The target is the peptidase C39 domain of the alpha-hemolysin translocation ATP-binding protein HlyB from Escherichia coli O157:H7.

Target sequence: MMSKCSSHNSLYALILLAQYHNITVNAETIRHQYNTHTQDFGVTEWLLAAKSIGLKAKYVEKHFSRLSIISLPALIWRDDGKHYILSRITKDSSRYLVYDPEQHQSLTFSRDEFEKLYQGKVILV

Starting nanobody, numbered sequentially along its chain: QLQLVESGGGLVQAGGSMRLSCAASRNIRNYLMGWHRQAPGKQRELVAKIILEMTLYADSVKGRFTISRDNTKNTVYLQMNSLKVEDTAVYYCAAQELFGIDYYWGQGTQVTVSS

The two are predicted to dock like this:
């Protein structure tokens, strides 16, 4: 098994959320620290990483029907273990705007599309 | 809102270099900044993006173009080396607030590469 940076999605999400909350983060130092990590972060790993840089974070489980009441942006898990950052839900809950930290790209999902990928796991920041 | 003004475009011979600048009217710390280009008869396409120190490049420009930013000057740069005729386009600076939905665009600057 050759070295691979399988944690890129998790690390990019952490760095971007920290930046959003005005926490100074040396992105090269963090990428170097996790360079040999071969798995996407789970909830515990992500919370420990956030704590290490001073980002307050809280894990919650939220049923899809309750997402409109949470503070955004928030971290969510995809069914493949990678993350999106949920950044906006329209007032009628018909559109879900997410940010893909690995592709540096915003995506918009319909309600039905988002419900299929959503796993119920959220980190509030 | 945020206003973007490009400069640095012009005429250059193939193989040459050029640096574009994009001055922002506000602090760009929490913006995803980028350059796009539109050649005659083609759709606007991404050239490069930057947030913090993370960059992404179109395959057609990798190794030749470098995006950078200076947050103290609220300015983003595009260093273009080894220019080819097919790089001829209007180059647009773009910004999106991190986790926002609105894009902001400059007016564009013409880059013409002659053989």
């Amino acid at each position: 098994m050759m070295s691979k940076c399988s944690s890129h999605n998790s690390l990019y999400a952490l760095i971007l959320l920290a930046q959003y909350h005005n926490i100074t983060v040396n992105a090269e130092t963090i990428r170097h620290q996790y360079n040999t990590h071969t798995q996407d972060f789970g909830v515990t790993e992500w919370l420990l990483a956030a704590k290490s840089i001073g980002l307050k974070a809280k894990y919650v489980e939220k049923h899809f029907s309750r997402l409109s009441i949470i503070s955004l942006p928030a971290l969510i898990w995809r069914d493949d273990g990678k993350h999106y950052i949920l950044s906006r839900i329209t007032k009628d809950s018909s559109r879900y705007l997410v940010y893909d930290p690995e592709q540096h790209q915003s995506l918009t999902f319909s309600r039905d599309e988002f419900e299929k990928l959503y796993q119920g796991k959220v980190i509030l920041v | 809102q945020l206003q973007l003004v490009e400069s640095g475009g012009g005429l250059v011979q193939a193989g040459g270099s050029m640096r574009l600048s994009c001055a922002a009217s506000r602090n760009i710390r929490n913006y995803l900044m980028g350059w796009h280009r539109q050649a005659p008869g083609k759709q606007r396409e991404l050239v490069a993006k930057i947030i913090l120190e993370m960059t992404l490049y179109a395959d057609s420009v990798k190794g030749r173009f470098t995006i950078s930013r200076d947050n103290t000057k609220n300015t983003v740069y595009l260093q273009m080396n080894s220019l080819k005729v097919e790089d001829t386009a209007v180059y647009y600076c773009a910004a999106q607030e991190l986790f926002g939905i609105d894009y902001y665009w400059g007016q564009g600057t013409q880059v013409t590469v002659s053989s």

Every structure and outcome here is computed, and none is measured in an assay.

## Round 1: R29N/M54H

R29N/M54H probably pushes predicted binding downward from the starting design, which remains the reference, the best design so far. In CDR1, R29 hydrogen-bonds to target Q19 and N22, whereas the shorter N29 makes only a backbone bond to Q19. In CDR2, H54 keeps methionine's contacts with target Y12 and H104 but misses L16. Either loss could matter.

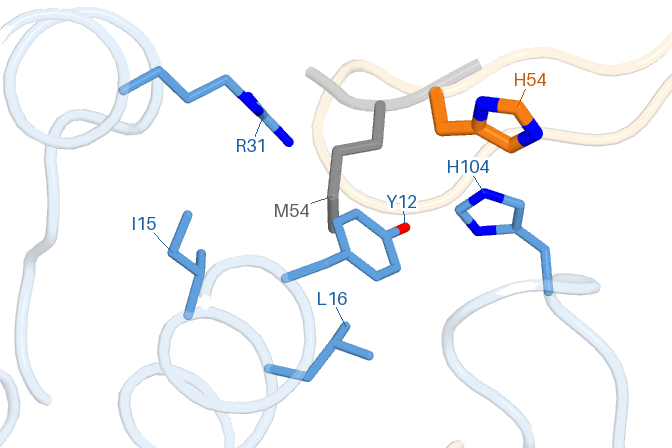
M54H beside target Y12, L16 and H104, with the old side chain gray, the new one orange and target residues blue. The close-ups each come from a single predicted structure, whose polar contacts are dashed; a bond that most other predictions lack is treated as absent in the text.

## Round 2: G100Y

After G100Y, the binder is predicted to bind about as before, and the reference stands. The CDR3 glycine only grazes target L97 and S106, and tyrosine likewise only brushes R88 and S106. There appears to be room for a ring, but little for it to pack against.

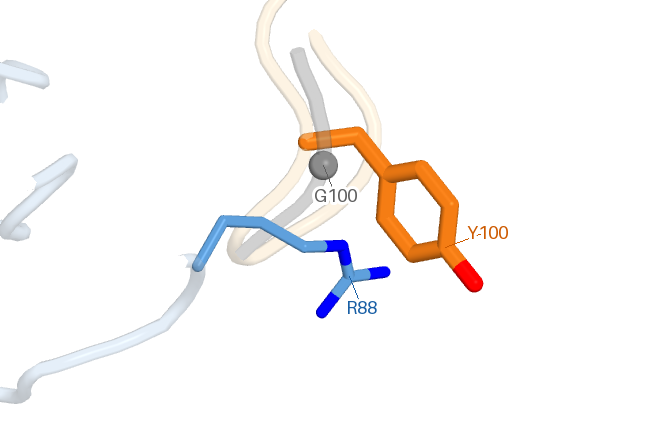
G100Y with target R88.

## Round 3: R29V/Q96S/L98F

With R29V/Q96S/L98F, the modelled association deteriorates sharply, and the edits are dropped. Valine cannot supply arginine's side-chain hydrogen bonds to target Q19 and N22, and phenylalanine may crowd the spot where binder L98 meets target L16. Binder Q96 has only a glancing contact with target S106 to lose. The variant cannot be placed reliably on the target, so these explanations remain conjecture.

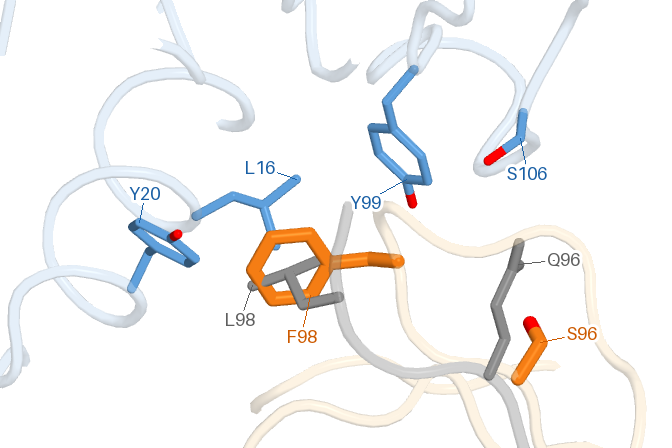
L98F and Q96S with target L16, Y20, Y99 and S106.

## Round 4: M54A

The M54A variant roughly matches the reference in predicted affinity and is not kept. Alanine still touches target Y12 and H104 but falls short of L16, while binder I51 gains a backbone hydrogen bond to Y12. Such adjustments may offset the missing methionine packing.

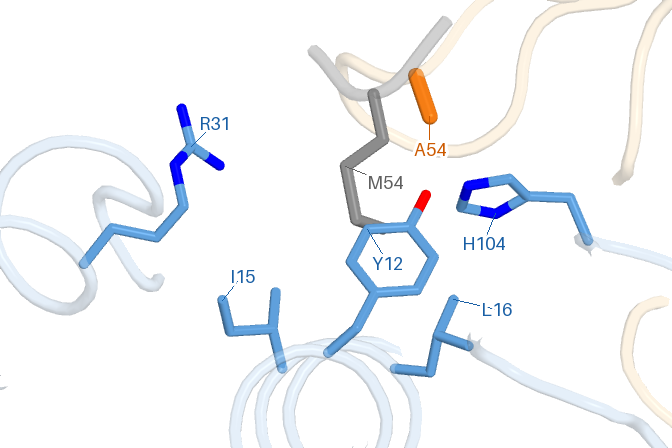
M54A among target Y12, I15, L16 and H104.

## Round 5: K49H

Of the reference and the K49H variant, neither is clearly the better predicted binder. Lysine donates a hydrogen bond to the backbone of target H104, and histidine packs against that residue instead. The exchange appears about even, and K49 stays.

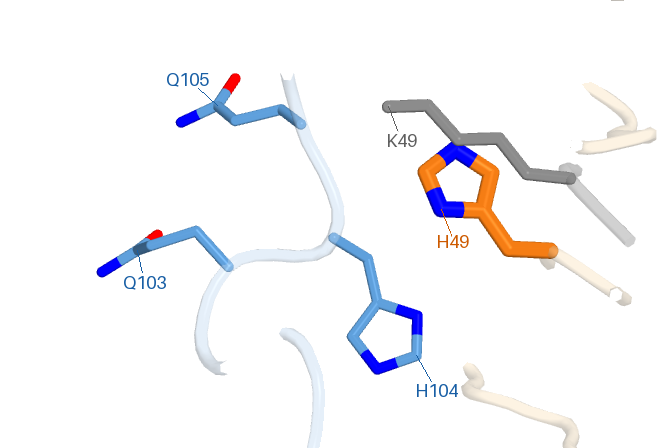
K49H beside target Q103, H104 and Q105.

## Round 6: L52V

L52V pushes predicted binding strongly upward, and the variant becomes the reference. Leucine at this CDR2 position rests on target Q19, while valine engages both Q19 and I15, a helical turn apart. Its compact, branched side chain may seat the loop better against the helix, even though binder M54 loses contact with target H104.

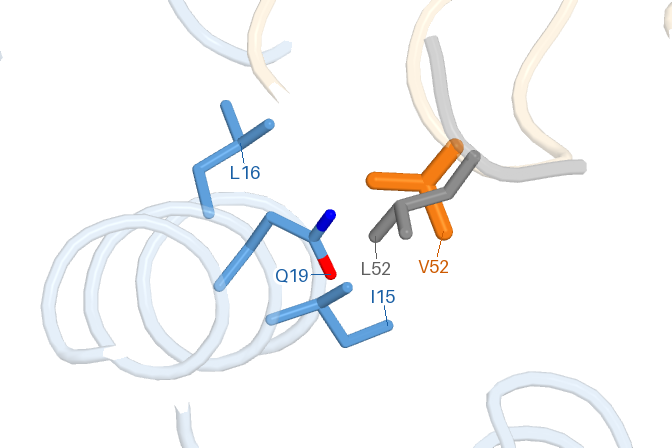
L52V against target I15, L16 and Q19.

## Round 7: I51V/E53D/G100E

After I51V/E53D/G100E, the binder is expected to bind slightly tighter, and all three edits carry forward. V51 preserves isoleucine's packing on target L16 and H104. Positions 53 and 100 go from marginal contacts to salt bridges, D53 with target R31 and E100 with target R88, and E100 adds a backbone hydrogen bond to target S106. Charge pairing plausibly explains the gain, though no edit is tested alone.

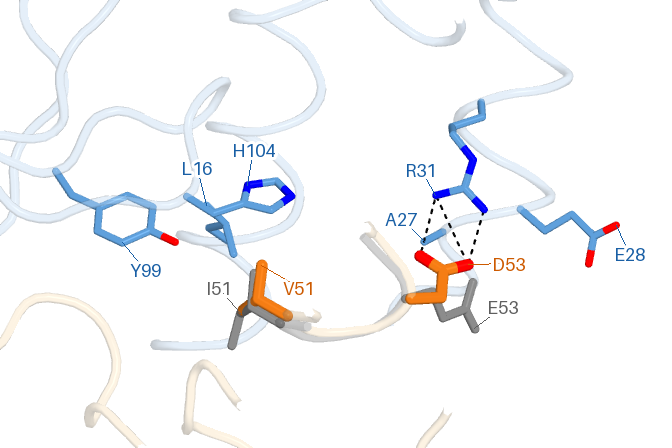
I51V and E53D with target L16, A27, R31 and H104.

## Round 8: L56Q/D102E

With L56Q/D102E, the modelled association improves slightly, and both edits enter the reference. L56 leans on target Q103, whereas Q56 hydrogen-bonds to the backbone of target E102 and packs against H104. Binder M54 also regains target H104. Binder residue 102 makes no lasting contact in either form, so the new amide at 56 is the likelier contributor, although its effect is not isolated.

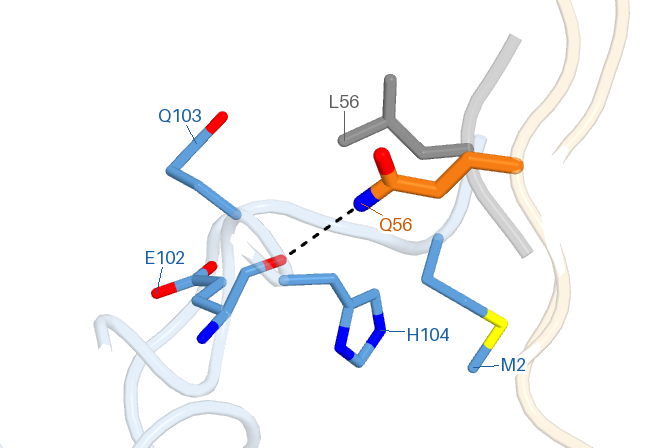
L56Q beside target E102, Q103 and H104.

## Round 9: Q56K/I101L/Y103L

The Q56K/I101L/Y103L variant falls far below the reference in predicted affinity and is discarded. The binder adopts a different pose: residue 56 leaves target E102 and H104 for Y20 and H21, and residue 101 leaves target L97 for N26. Binder residue 103 has no stable target contact before or after. The original fit seems disrupted, but the contacts do not reveal which edit is responsible.

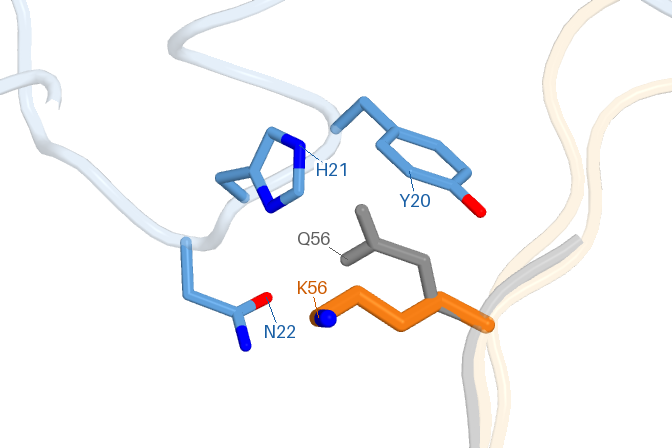
Q56K near target Y20, H21 and N22, with the old binder laid onto the new pose.

## Round 10: M54E

Between the reference and the M54E variant, the prediction favors neither, so methionine stays. Glutamate gives up packing on target I15 and L16, keeps Y12 and H104, touches M1, and hydrogen-bonds to H8 and H104. The site offers both polar and nonpolar partners, and one set seems able to replace the other.

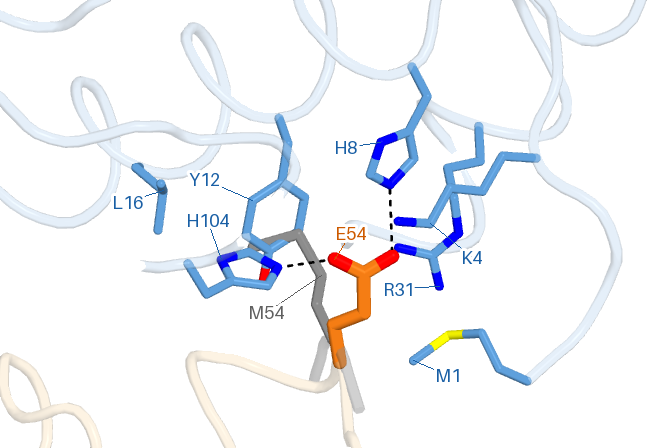
M54E among target M1, H8, Y12, L16 and H104.

## Round 11: R29Y

R29Y nudges predicted binding downward, and the reference keeps arginine. Tyrosine retains packing and a backbone hydrogen bond with target Q19, but loses arginine's other bonds to Q19 and N22. A flexible side chain with several donors probably suits these neighboring amides better than a rigid ring.

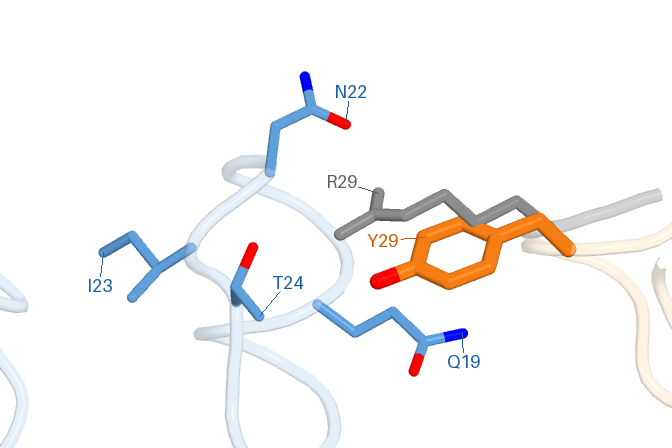
R29Y beside target Q19, N22, I23 and T24.

## Round 12: V52Y

After V52Y, the binder is predicted to bind slightly tighter, making this the new reference. Tyrosine keeps target Q19 and exchanges I15 for L16, perhaps covering the helix more broadly. Binder D53 trades its salt bridge with target R31 for packing on A27 and a hydrogen bond to its backbone, and binder R29 loses some contact with target Q19. These trades may explain why the gain is small.

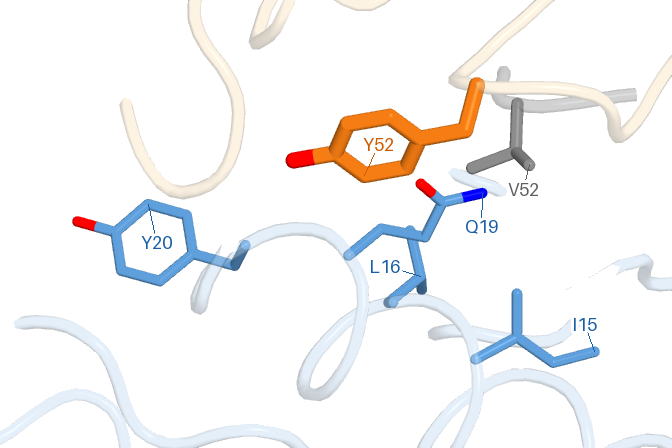
V52Y against target I15, L16, Q19 and Y20.

## Round 13: Y52S

With Y52S, the computed association deteriorates, and tyrosine is retained. Serine hydrogen-bonds to target Q19 but leaves L16, and binder L98 also loses its packing on target L16 and Y99. Like the original leucine, serine engages Q19 alone. The better residues here, valine and tyrosine, also touch I15 or L16, suggesting that nonpolar contact with this helix matters more than size.

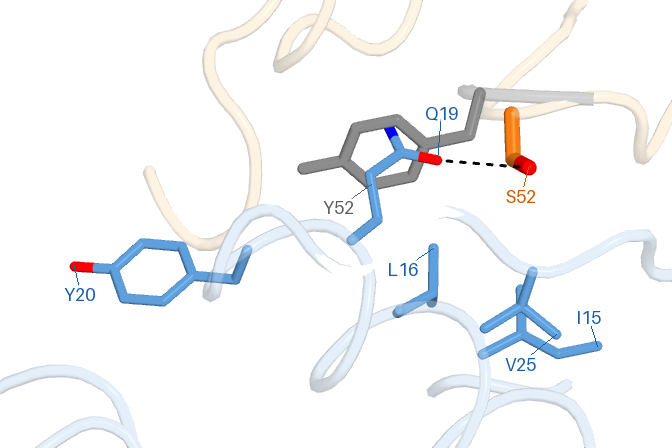
Y52S with target I15, L16, Q19 and V25.

## Round 14: Y52V/Q56L/I101L

The Y52V/Q56L/I101L variant has lower predicted affinity than the reference and is set aside. V52 returns from target L16 to I15, and L56 forfeits the hydrogen bond to the backbone of target E102. L101 keeps target L97 and T108 and adds S106. Two of the edits reverse changes from favorable rounds, which may account for the decline without implicating L101.

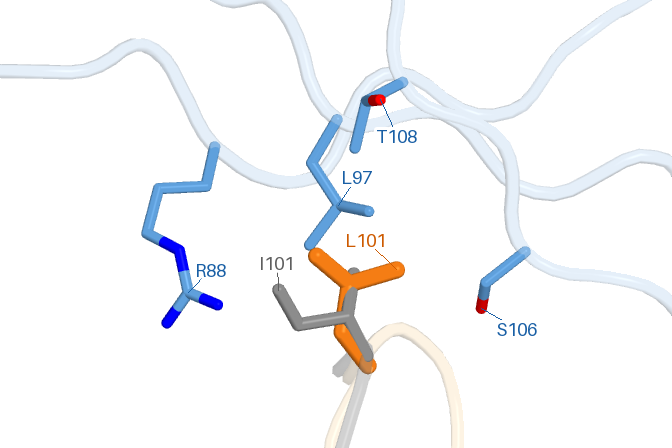
I101L beside target R88, L97, S106 and T108.

## Round 15: Y52V/Q96R/I101L

Of the reference and the Y52V/Q96R/I101L variant, the better predicted binder is the reference, which stays. V52 and L101 repeat their contacts from the previous round. R96 reaches target Q105 and hydrogen-bonds to the backbone of H104, but binder K49 loses its own bond to that backbone, and binder D53 leaves target A27. Arginine may simply displace an existing donor, though its effect cannot be separated from the other edits.

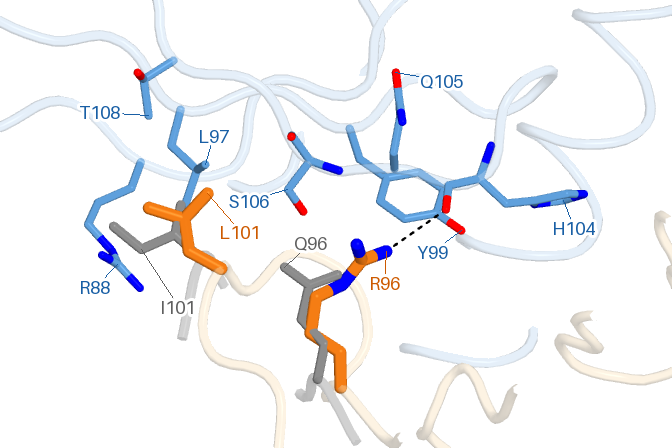
I101L and Q96R with target L97, H104, Q105, S106 and T108.

## Round 16: M54I

M54I pushes predicted binding downward and is not adopted. Isoleucine keeps target Y12, I15 and L16 but loses H104. Binder L32 and V51 also part from H104, and binder L98 from target L16. Since alanine and glutamate are tolerated in earlier references, the likely difficulty is shape: branching next to the backbone may disturb the surrounding packing.

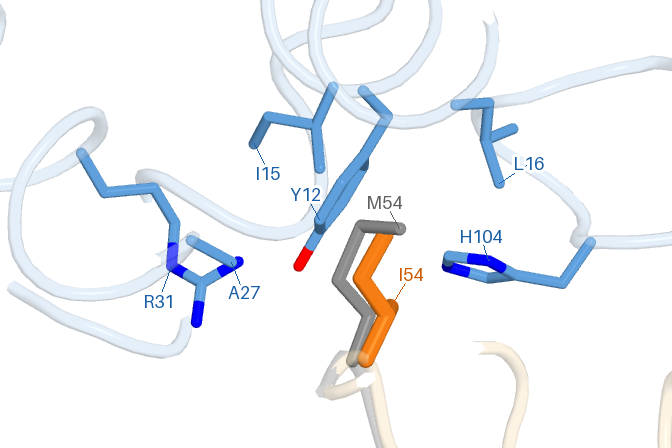
M54I among target Y12, I15, L16 and H104.

## What the target favors

The best design overall is the round 12 variant, which carries I51V/L52Y/E53D/L56Q/G100E/D102E. It is predicted to bind far better than the start, through a confidently modelled interface.

Final sequence: QLQLVESGGGLVQAGGSMRLSCAASRNIRNYLMGWHRQAPGKQRELVAKIVYDMTQYADSVKGRFTISRDNTKNTVYLQMNSLKVEDTAVYYCAAQELFEIEYYWGQGTQVTVSS

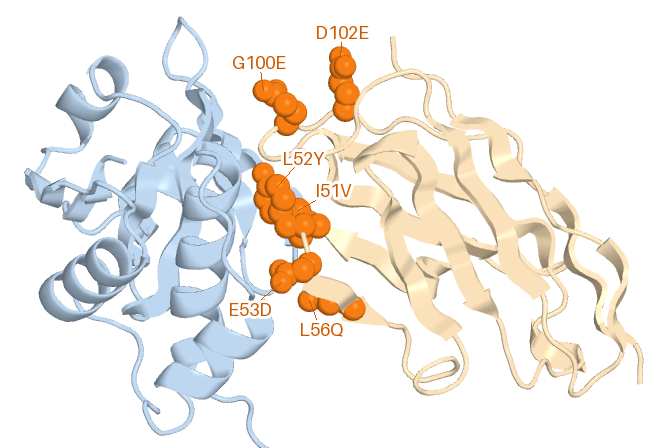
The whole final complex, with the target pale blue, the binder pale orange and side chains that differ from the start as orange spheres.

The predictions favor a nonpolar center with polar contacts around it. Binder V51, Y52, M54 and L98 gather on target L16. Binder F99 lies against target Y20, P73, I85, S87 and Y99, although no edit tests it, and binder I101 covers target L97 and T108. Position 52 shows the clearest preference, for valine or, slightly better, tyrosine against the helix.

Around this center, the favored design places arginine at 29 to hydrogen-bond with target Q19 and N22, and donors at 49 and 56 to meet the target backbone from E102 to H104. Acidic residues at 53 and 100, supported only as part of a combined change, sit by target A27 and R88 respectively.

The predictions argue against leucine or serine at 52, isoleucine at 54 and, mildly, tyrosine at 29. The combinations R29V/Q96S/L98F and Q56K/I101L/Y103L are the most strongly disfavored, and both unsettle the modelled pose. New contacts seem most useful when they leave the packing around target L16 and H104 in place.